Target, an HTH gntR-type domain-containing protein from Eubacteriales: MKADQGNNLSEMVYHYLLDMILSMKIKPGDRIPEARIATQFGISRTPIRDAMKQLANDGILNIYPNRFAEVKM

Starting antibody Fv: VH: EVQLVESGGSVVQPGRALRLSCAASGITFSLYAMYWVRQAPGKGLEWLGYIWGGNGRTYYADSVKGRFTISRDNSKNTLYLQMNSLRIEDTAVYYCAKEDDGGNPLSIRLDVWGQGTTVTVSS VL: QSVLTQPRSVSGSPGQSVTISCTGTSSDVRYMNYVSWYQQHPGKAPKFMIYDVSKRASGVPDRFSGSKSGNTASLIISGLQAEDEADYYCSSLDSSEDVVFGGGTQLTVL

Predicted starting complex, target first:
């Protein structure tokens, strides 16, 4: 149950960001505002970072050394 | 159809406290982030902070952090601004505003505003 | 003192077009694709006009439009009318994810 909650939150954020990117509401080159998303959903930054890692693995985001992510071209 | 009405503005002395209210109607209030924005006489708009709908998380401008508290009562469709340790420079019209559906975290879209309530801090 | 810089005033005659600029610093450039514009008549609340640079809010006439080039967003008002005389503010997130407004531009219709 609690492990499923963590996976559910990361999956929710993943699909939220993917939908925004595919619809071009978030554009190539944009930086993902982690703190604002965390406050918007009332969650920690951990599931957001996990979702961004998954999007990067899928070739949708770039993650850079100072721990920000931007939408890939 | 959507309306926001601020109240509670008055003339107060420096160092005093004041609580502003913003009554919302025509929406499912708990779904929307709410904002406080002020405007000093003859000056521009200054964002003060916002509060998310269901979770009540807040974020504040540095200028008011520690002195002002934003809260909401979703059962009364009401947003609040508690202002402590008021200063002469807090003299302004205070607006509440509603963010639209919040579908894009990079975009700030304050689609409905109240008419404002005036706070004057004067010795 | 805003990180979004607007001219203090612009003017135009009825029927003409005017442009109001909003320039961000390099640190704010990454959110300039999401600039919103607000109109404020004297003694009134701001009115939501444009979002995401170029999209009109519901009920806003198509003579109001927006564009962006580099770090500068522009509000363009064509076919100026007397009721367009107002203050105009741009807004976006800054690099700290704080909400910022430009200093405002007073439009006079002569």
């Amino acid at each position: 149950m609690k492990a499923d909650q963590g996976n559910n939150l990361s999956e929710m954020v993943y699909h939220y960001l993917l939908d925004m990117i595919l619809s071009m509401k978030i554009k190539p080159g944009d930086r993902i505002p982690e703190a604002r998303i965390a406050t918007q959903f009332g969650i920690s930054r951990t599931p957001i970072r996990d979702a961004m890692k998954q999007l990067a693995n899928d070739g949708i985001l770039n993650i850079y050394p100072n721990r920000f992510a931007e939408v890939k071209m | 159809e959507v309306q926001l009405v601020e109240s509670g503005g008055s003339v107060v002395q420096p160092g005093r406290a004041l609580r502003l209210s913003c009554a919302a109607s025509g929406i499912t209030f708990s779904l929307y982030a709410m904002y406080w924005v002020r405007q000093a006489p003859g000056k521009g708009l200054e964002w003060l902070g916002y509060i998310w709908g269901g979770n009540g998380r807040t974020y504040y401008a540095d200028s008011v952090k520690g002195r002002f508290t934003i809260s909401r009562d979703n059962s009364k469709n009401t947003l609040y601004l508690q202002m402590n340790s008021l200063r002469i420079e807090d003299t302004a019209v205070y607006y509440c505003a509603k963010e639209d559906d919040g579908g894009n975290p990079l975009s700030i879209r304050l689609d409905v505003w109240g008419q404002g309530t005036t706070v004057t801090v004067s010795s | 003192q805003s990180v979004l810089t607007q001219p203090r005033s612009v003017s135009g005659s009825p029927g003409q077009s005017v442009t109001i600029s909003c320039t961000g610093t390099s640190s704010d450039v990454r959110y300039m694709n999401y600039v919103s514009w607000y109109q404020q008549h004297p003694g009134k609340a701001p009115k939501f006009m444009i979002y995401d640079v170029s999209k009109r809010a519901s009920g806003v006439p198509d003579r109001f439009s927006g564009s962006k080039s580099g770090n500068t967003a522009s509000l363009i008002i064509s076919g100026l009318q007397a009721e367009d005389e107002a203050d105009y503010y741009c807004s976006s997130l800054d690099s700290s994810e704080d909400v910022v407004f430009g200093g405002g531009t007073q439009l006079t219709v002569l």

The site comprises the target's helical residues Tyr16, Met20 and Glu34 through Phe41, together with the loop from Lys25 through Pro33. In the starting design, heavy-chain Tyr35, Tyr50 and Glu99 converge on target Arg36, while CDR-H3 and CDR-L1 meet the loop. Below, binder residues are marked HC (heavy chain) or LC (light chain), and numbering is sequential along each chain. All structures and binding outcomes here are computational predictions rather than measurements.

## Trial 1

HC Leu106 to Phe is paired with LC Leu93 to Gly. The first leucine rests against target Ile26, Asp30 and Pro33, and the second against target Arg36. Were the binder to take on both replacements, the predicted result would be a loss of binding, so the starting design remains the parent sequence. The variant cannot be placed reliably on the target. The ring may crowd the loop, or glycine may leave a gap beside target Arg36.

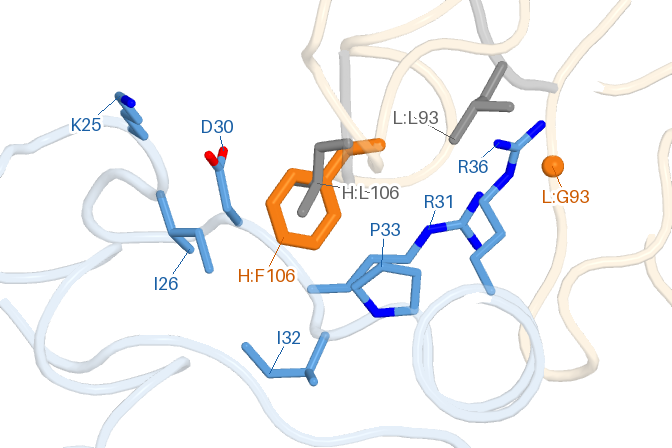
HC Leu106 to Phe and LC Leu93 to Gly near target Ile26, Asp30, Pro33 and Arg36, with old side chains gray, new ones orange and target residues blue. The close-ups each come from a single predicted structure, whose polar contacts are dashed; only those that persist from model to model count as bonds in the text.

## Trial 2

HC Leu106 to Arg accompanies LC Tyr34 to Gly. The leucine covers target Ile26, Asp30 and Pro33; the tyrosine lies against target Asp30 and hydrogen-bonds to it and to the Lys25 backbone. This pair weakens predicted binding and is discarded. No dependable binding geometry emerges. Placing a charge on a largely nonpolar patch and removing the tyrosine's hydrogen bonds are both plausible costs.

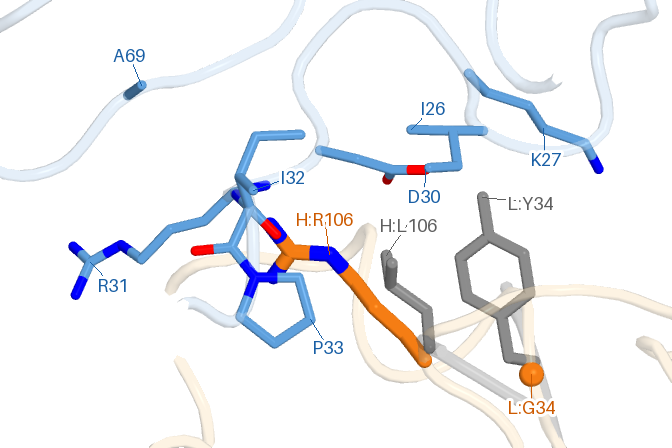
HC Leu106 to Arg and LC Tyr34 to Gly, overlaid on the parent pose near target Ile26, Asp30 and Pro33.

## Trial 3

The replacements are HC Tyr50 to His and LC Glu97 to Arg. The tyrosine hydrogen-bonds to target Arg36, while the glutamate bonds to that residue's backbone and touches target Pro33. After these changes, the binder is expected to hold the target more loosely than the parent sequence, which is retained. Its position is uncertain. Histidine may be too short to reach, and arginine cannot take over the glutamate's role as a hydrogen-bond acceptor.

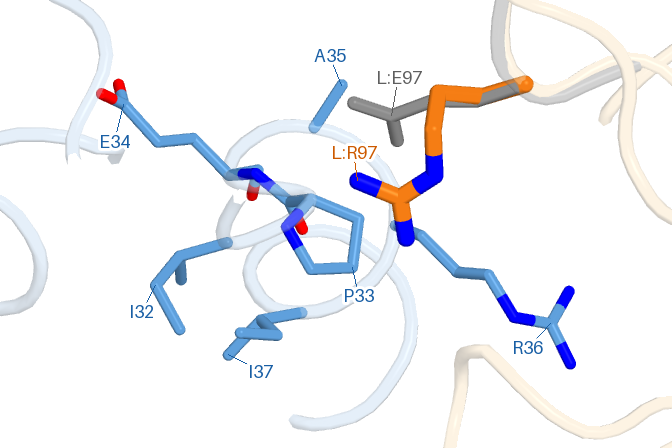
LC Glu97 to Arg, overlaid on the parent pose beside target Ile32 through Ile37.

## Trial 4

LC Glu97 to Tyr alone changes the residue that meets target Pro33 and the Arg36 backbone. Were the binder to adopt it, predicted binding would fall, so the glutamate stays. The new contacts cannot be assigned with confidence. A carboxylate suits the exposed backbone NH groups at the start of a helix, and a bulky, neutral phenol is probably a poor substitute.

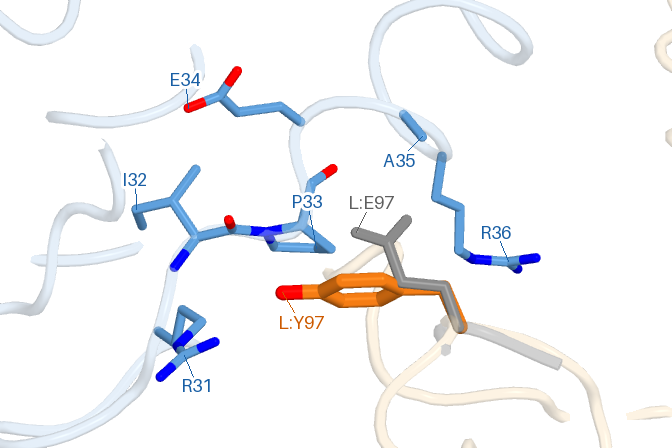
LC Glu97 to Tyr, superimposed on the parent pose near target Pro33 through Arg36.

## Trial 5

LC Tyr34 to Phe removes only the hydroxyl from a side chain that hydrogen-bonds to target Asp30 and the Lys25 backbone. This replacement weakens computed binding and is not kept. Although no reliable complex is obtained, so small a change suggests that the hydrogen bonds matter and that the ring alone is insufficient.

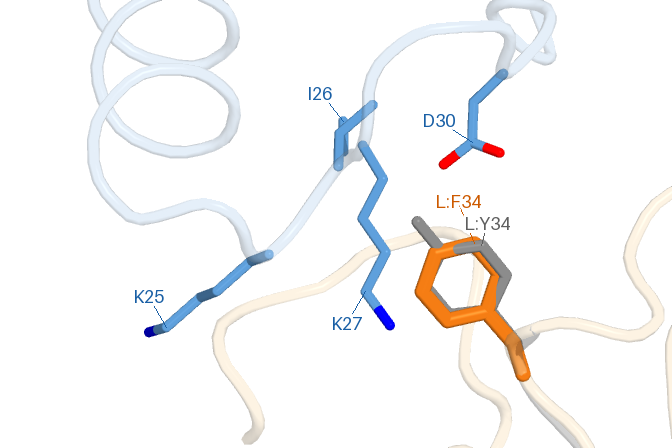
LC Tyr34 to Phe, overlaid on the parent pose with target Lys25, Ile26, Lys27 and Asp30.

## Trial 6

HC Leu106 to Gly deletes the side chain lying on target Ile26, Asp30 and Pro33. After this replacement, the binder is predicted to grip more loosely than the parent sequence, and leucine is retained. The variant's placement is unresolved. Lost hydrophobic packing is a likely cause, perhaps compounded by a more flexible CDR-H3.

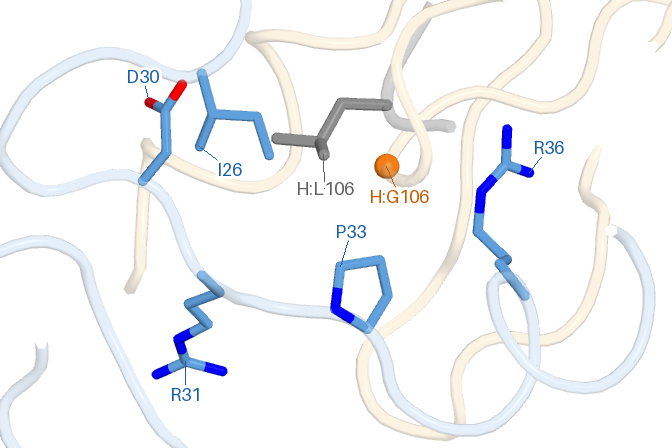
HC Leu106 to Gly with target Ile26, Asp30 and Pro33.

## Trial 7

LC Arg30 to Ser replaces a side chain that lies against target Arg31, with the two positive charges close together. Were the binder to take on this serine, the expected result would be improved binding, and the variant becomes the parent sequence. LC Ser30 now touches target Asp30. The gain probably reflects relief of charge repulsion by a small, neutral residue that still reaches the loop.

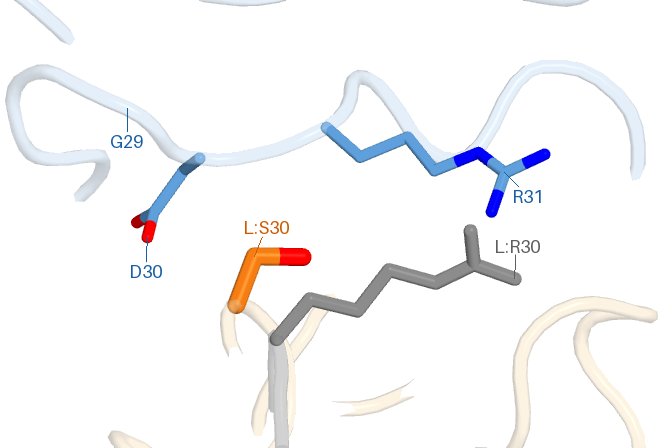
LC Arg30 to Ser beside target Gly29, Asp30 and Arg31.

## Trial 8

HC Leu106 to Tyr is combined with LC Ser95 to Arg. The leucine contacts target Ile26, Asp30 and Pro33, whereas the serine only grazes target Arg31. The combination greatly weakens predicted binding and is dropped. No trustworthy pose is available to show why. Tyrosine may fit the leucine's space poorly, and arginine may restore repulsion near target Arg31.

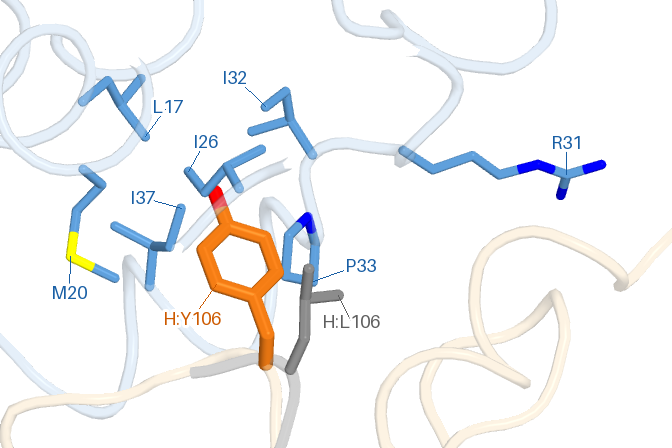
HC Leu106 to Tyr among target Met20, Ile26, Pro33 and Ile37.

## Trial 9

HC Asn55 to Ser and HC Arg57 to Asp both lie in CDR-H2. The asparagine hydrogen-bonds to the backbone of target Thr39 and Gln40 and touches Gly42; the arginine rests on target Thr39 and Gly42. After both replacements, the binder is predicted to hold on more tightly than the parent sequence, and both are carried forward.

HC Ser55 keeps the backbone bonds and touches target Phe41, while HC Asp57 stays against target Thr39. Elsewhere, HC Trp52 gains a hydrogen bond to target Thr39, and LC Tyr31 loses contact with target Arg31. The shorter side chains may seat better at the helix end, and less positive charge may suit this arginine-bearing site, but neither replacement can be credited alone.

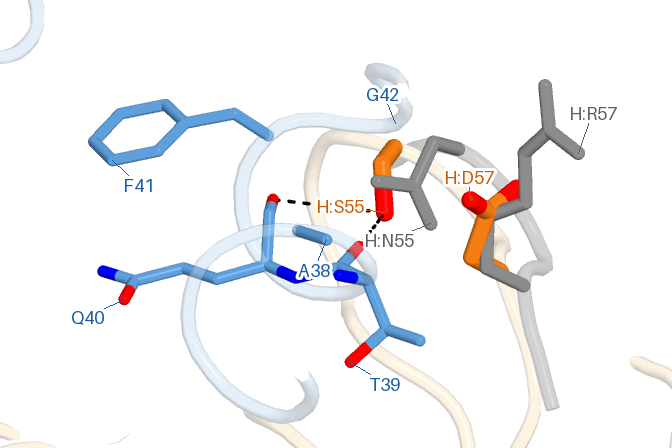
HC Asn55 to Ser and HC Arg57 to Asp beside target Ala38 through Gly42.

## Trial 10

LC Asp28 to Glu and LC Ser95 to Asn alter two residues with no consistent target contact in the parent sequence. Were the binder to acquire both, computed binding would improve, so they join the parent sequence. LC Asn95 now lies against target Arg31, as does LC Tyr31 again, while HC Pro105 loses contact with target Pro33. LC Glu28 still has no stable partner on the target. Fuller packing around target Arg31 may explain the gain, although an indirect contribution from the glutamate cannot be excluded.

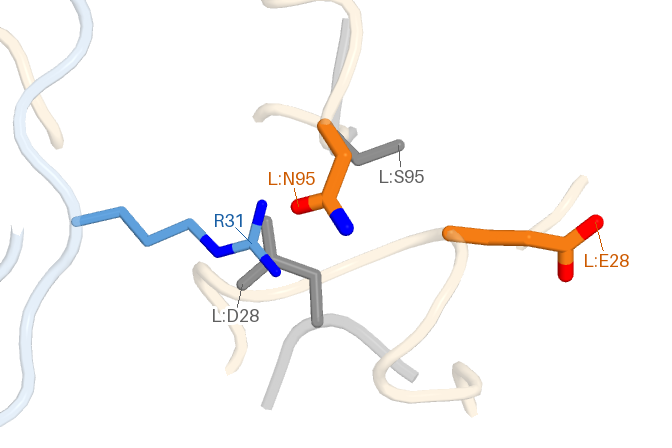
LC Ser95 to Asn and LC Asp28 to Glu, shown with target Arg31.

## Trial 11

HC Ser55 to Thr is paired with the reversion LC Asn95 to Ser. The serine bonds to the backbone of target Thr39 and Gln40, and the asparagine contacts target Arg31. These replacements sharply weaken modelled binding, and neither is kept. HC Thr55 retains the bond to target Thr39 and touches Phe41 but loses the bond to Gln40, while LC Ser95 scarcely reaches target Arg31. Either loss could contribute. New contacts, from HC Pro105 to target Pro33 and a hydrogen bond from LC Asn33 to target Asp30, apparently do not compensate.

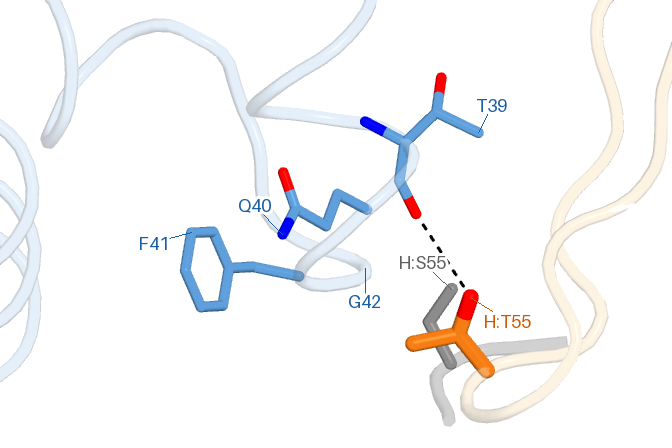
HC Ser55 to Thr beside target Thr39 through Gly42.

## Trial 12

HC Trp52 to Gln accompanies HC Pro105 to Gln. The tryptophan spans target Arg36, Thr39 and Gln40 and hydrogen-bonds to Thr39. The proline touches target Ile37 and bonds through its own backbone to target Arg36. After these changes, the predicted hold is far looser than that of the parent sequence, which stands. The complex is too uncertain to interpret directly, but glutamine offers neither the broad face of an indole nor the rigidity of proline, and either may be needed.

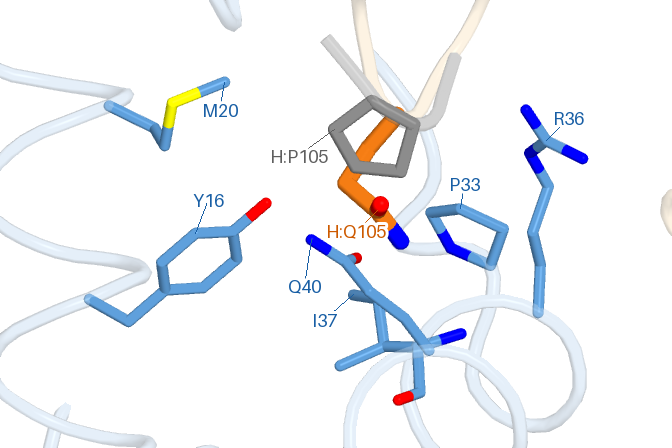
HC Pro105 to Gln, overlaid on the parent pose near target Tyr16, Pro33, Arg36 and Ile37.

## Trial 13

HC Trp52 to Leu is combined with LC Glu97 to Arg. The tryptophan covers target Arg36, Thr39 and Gln40. In the current parent sequence, the glutamate touches target Pro33 and Ala35 and hydrogen-bonds to the backbone of Glu34, Ala35 and Arg36. Were the binder to take on this pair, a large loss of binding would be expected, so it is rejected. No clear docking arrangement is found. Leucine may cover too little of the helix, and arginine is probably ill suited to its partially positive amino end.

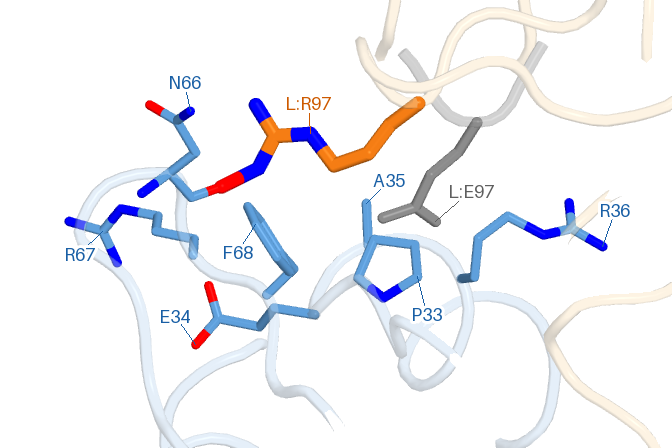
LC Glu97 to Arg with target Pro33 through Arg36 and Asn66 through Phe68.

## Trial 14

HC Tyr35 to Trp replaces a hydrogen-bond partner of target Arg36. This replacement weakens predicted binding, and tyrosine is retained. HC Trp35 makes only marginal contact with that arginine, which gains a contact with HC Ile108 and loses one with LC Leu93. The indole probably cannot reproduce the hydroxyl's bond and may disturb the surrounding pocket.

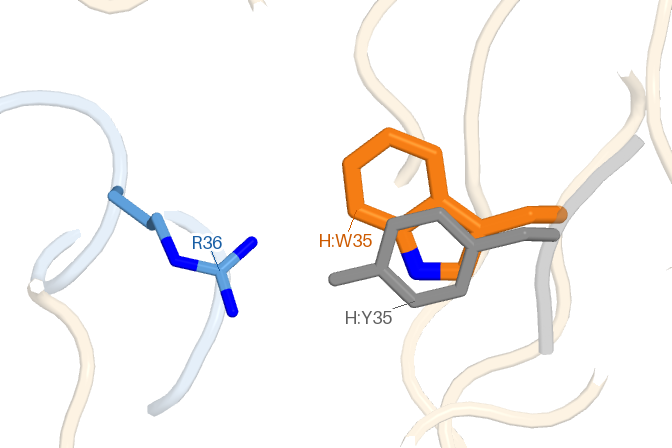
HC Tyr35 to Trp with target Arg36.

## Trial 15

The replacements are HC Ile108 to Leu and LC Ser30 to Pro. The isoleucine just brushes target Arg36, and in this parent sequence the serine rests against target Arg31. After both changes, the binder is computed to hold the target much more loosely than the parent sequence, and neither is adopted.

Both new residues make much the same contacts as the old ones. HC Trp52 loses its packing against target Arg36, while HC Pro105 gains contact with target Pro33 and LC Asn95 gains a hydrogen bond to target Arg31. These shifts do not readily explain so large a loss; proline may strain CDR-L1, or leucine may reshape CDR-H3.

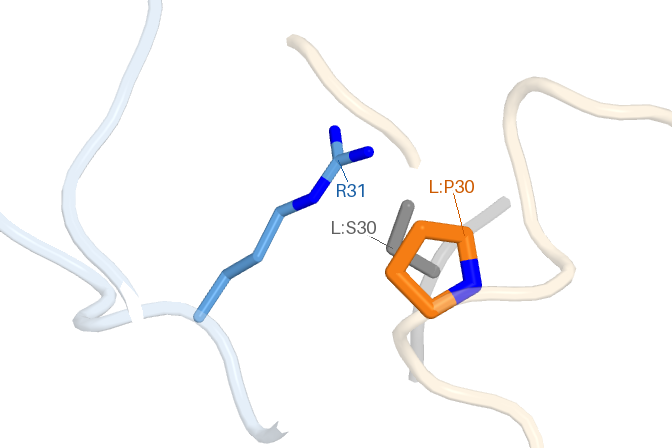
LC Ser30 to Pro with target Arg31.

## Final design

The best design overall is the product of trial 10: VH: EVQLVESGGSVVQPGRALRLSCAASGITFSLYAMYWVRQAPGKGLEWLGYIWGGSGDTYYADSVKGRFTISRDNSKNTLYLQMNSLRIEDTAVYYCAKEDDGGNPLSIRLDVWGQGTTVTVSS VL: QSVLTQPRSVSGSPGQSVTISCTGTSSEVSYMNYVSWYQQHPGKAPKFMIYDVSKRASGVPDRFSGSKSGNTASLIISGLQAEDEADYYCSSLDNSEDVVFGGGTQLTVL

It carries HC Asn55 to Ser, HC Arg57 to Asp, LC Asp28 to Glu, LC Arg30 to Ser and LC Ser95 to Asn. Its predicted binding is far better than that of the starting design, and its interface is modelled with confidence.

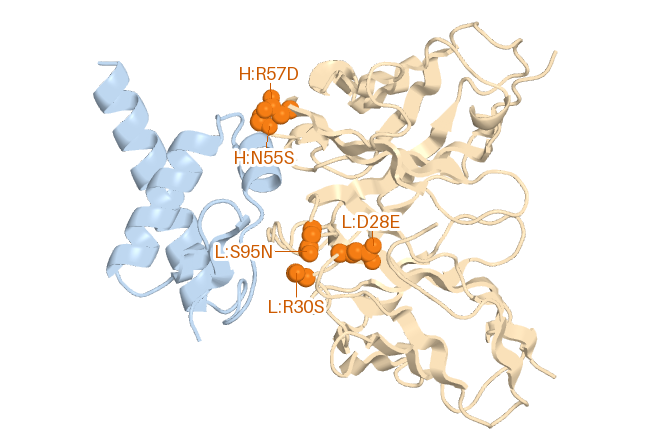
The final complex, with the target pale blue, the binder pale orange and side chains that differ from the start as orange spheres.

## What the target favors

The predictions favor a binder that encloses target Arg36, with a salt bridge from HC Glu99, hydrogen bonds from HC Tyr35, HC Tyr50 and the HC Pro105 backbone, and packing from HC Trp52 and LC Leu93. Of these, only HC Tyr35 is tested alone, and it is preferred over tryptophan.

Single replacements also support a carboxylate at LC 97 for the start of the target helix, a tyrosine hydroxyl at LC 34 for target Lys25 and Asp30, and leucine at HC 106 for the patch around target Ile26 and Pro33. Aromatic or charged residues at HC 106 appear only in pairs, all with weaker predicted binding.

The predicted gains come from the edges of the site. Near target Arg31, they favor compact, neutral, polar residues, namely LC Ser30 and, alongside LC Glu28, LC Asn95. Near target Thr39 and Gln40, they favor HC Ser55 together with HC Asp57. The predictions argue against positive charge near target Arg31 or the start of the helix, against stripping out central side chains and, on paired evidence only, against threonine at HC 55 or proline at LC 30.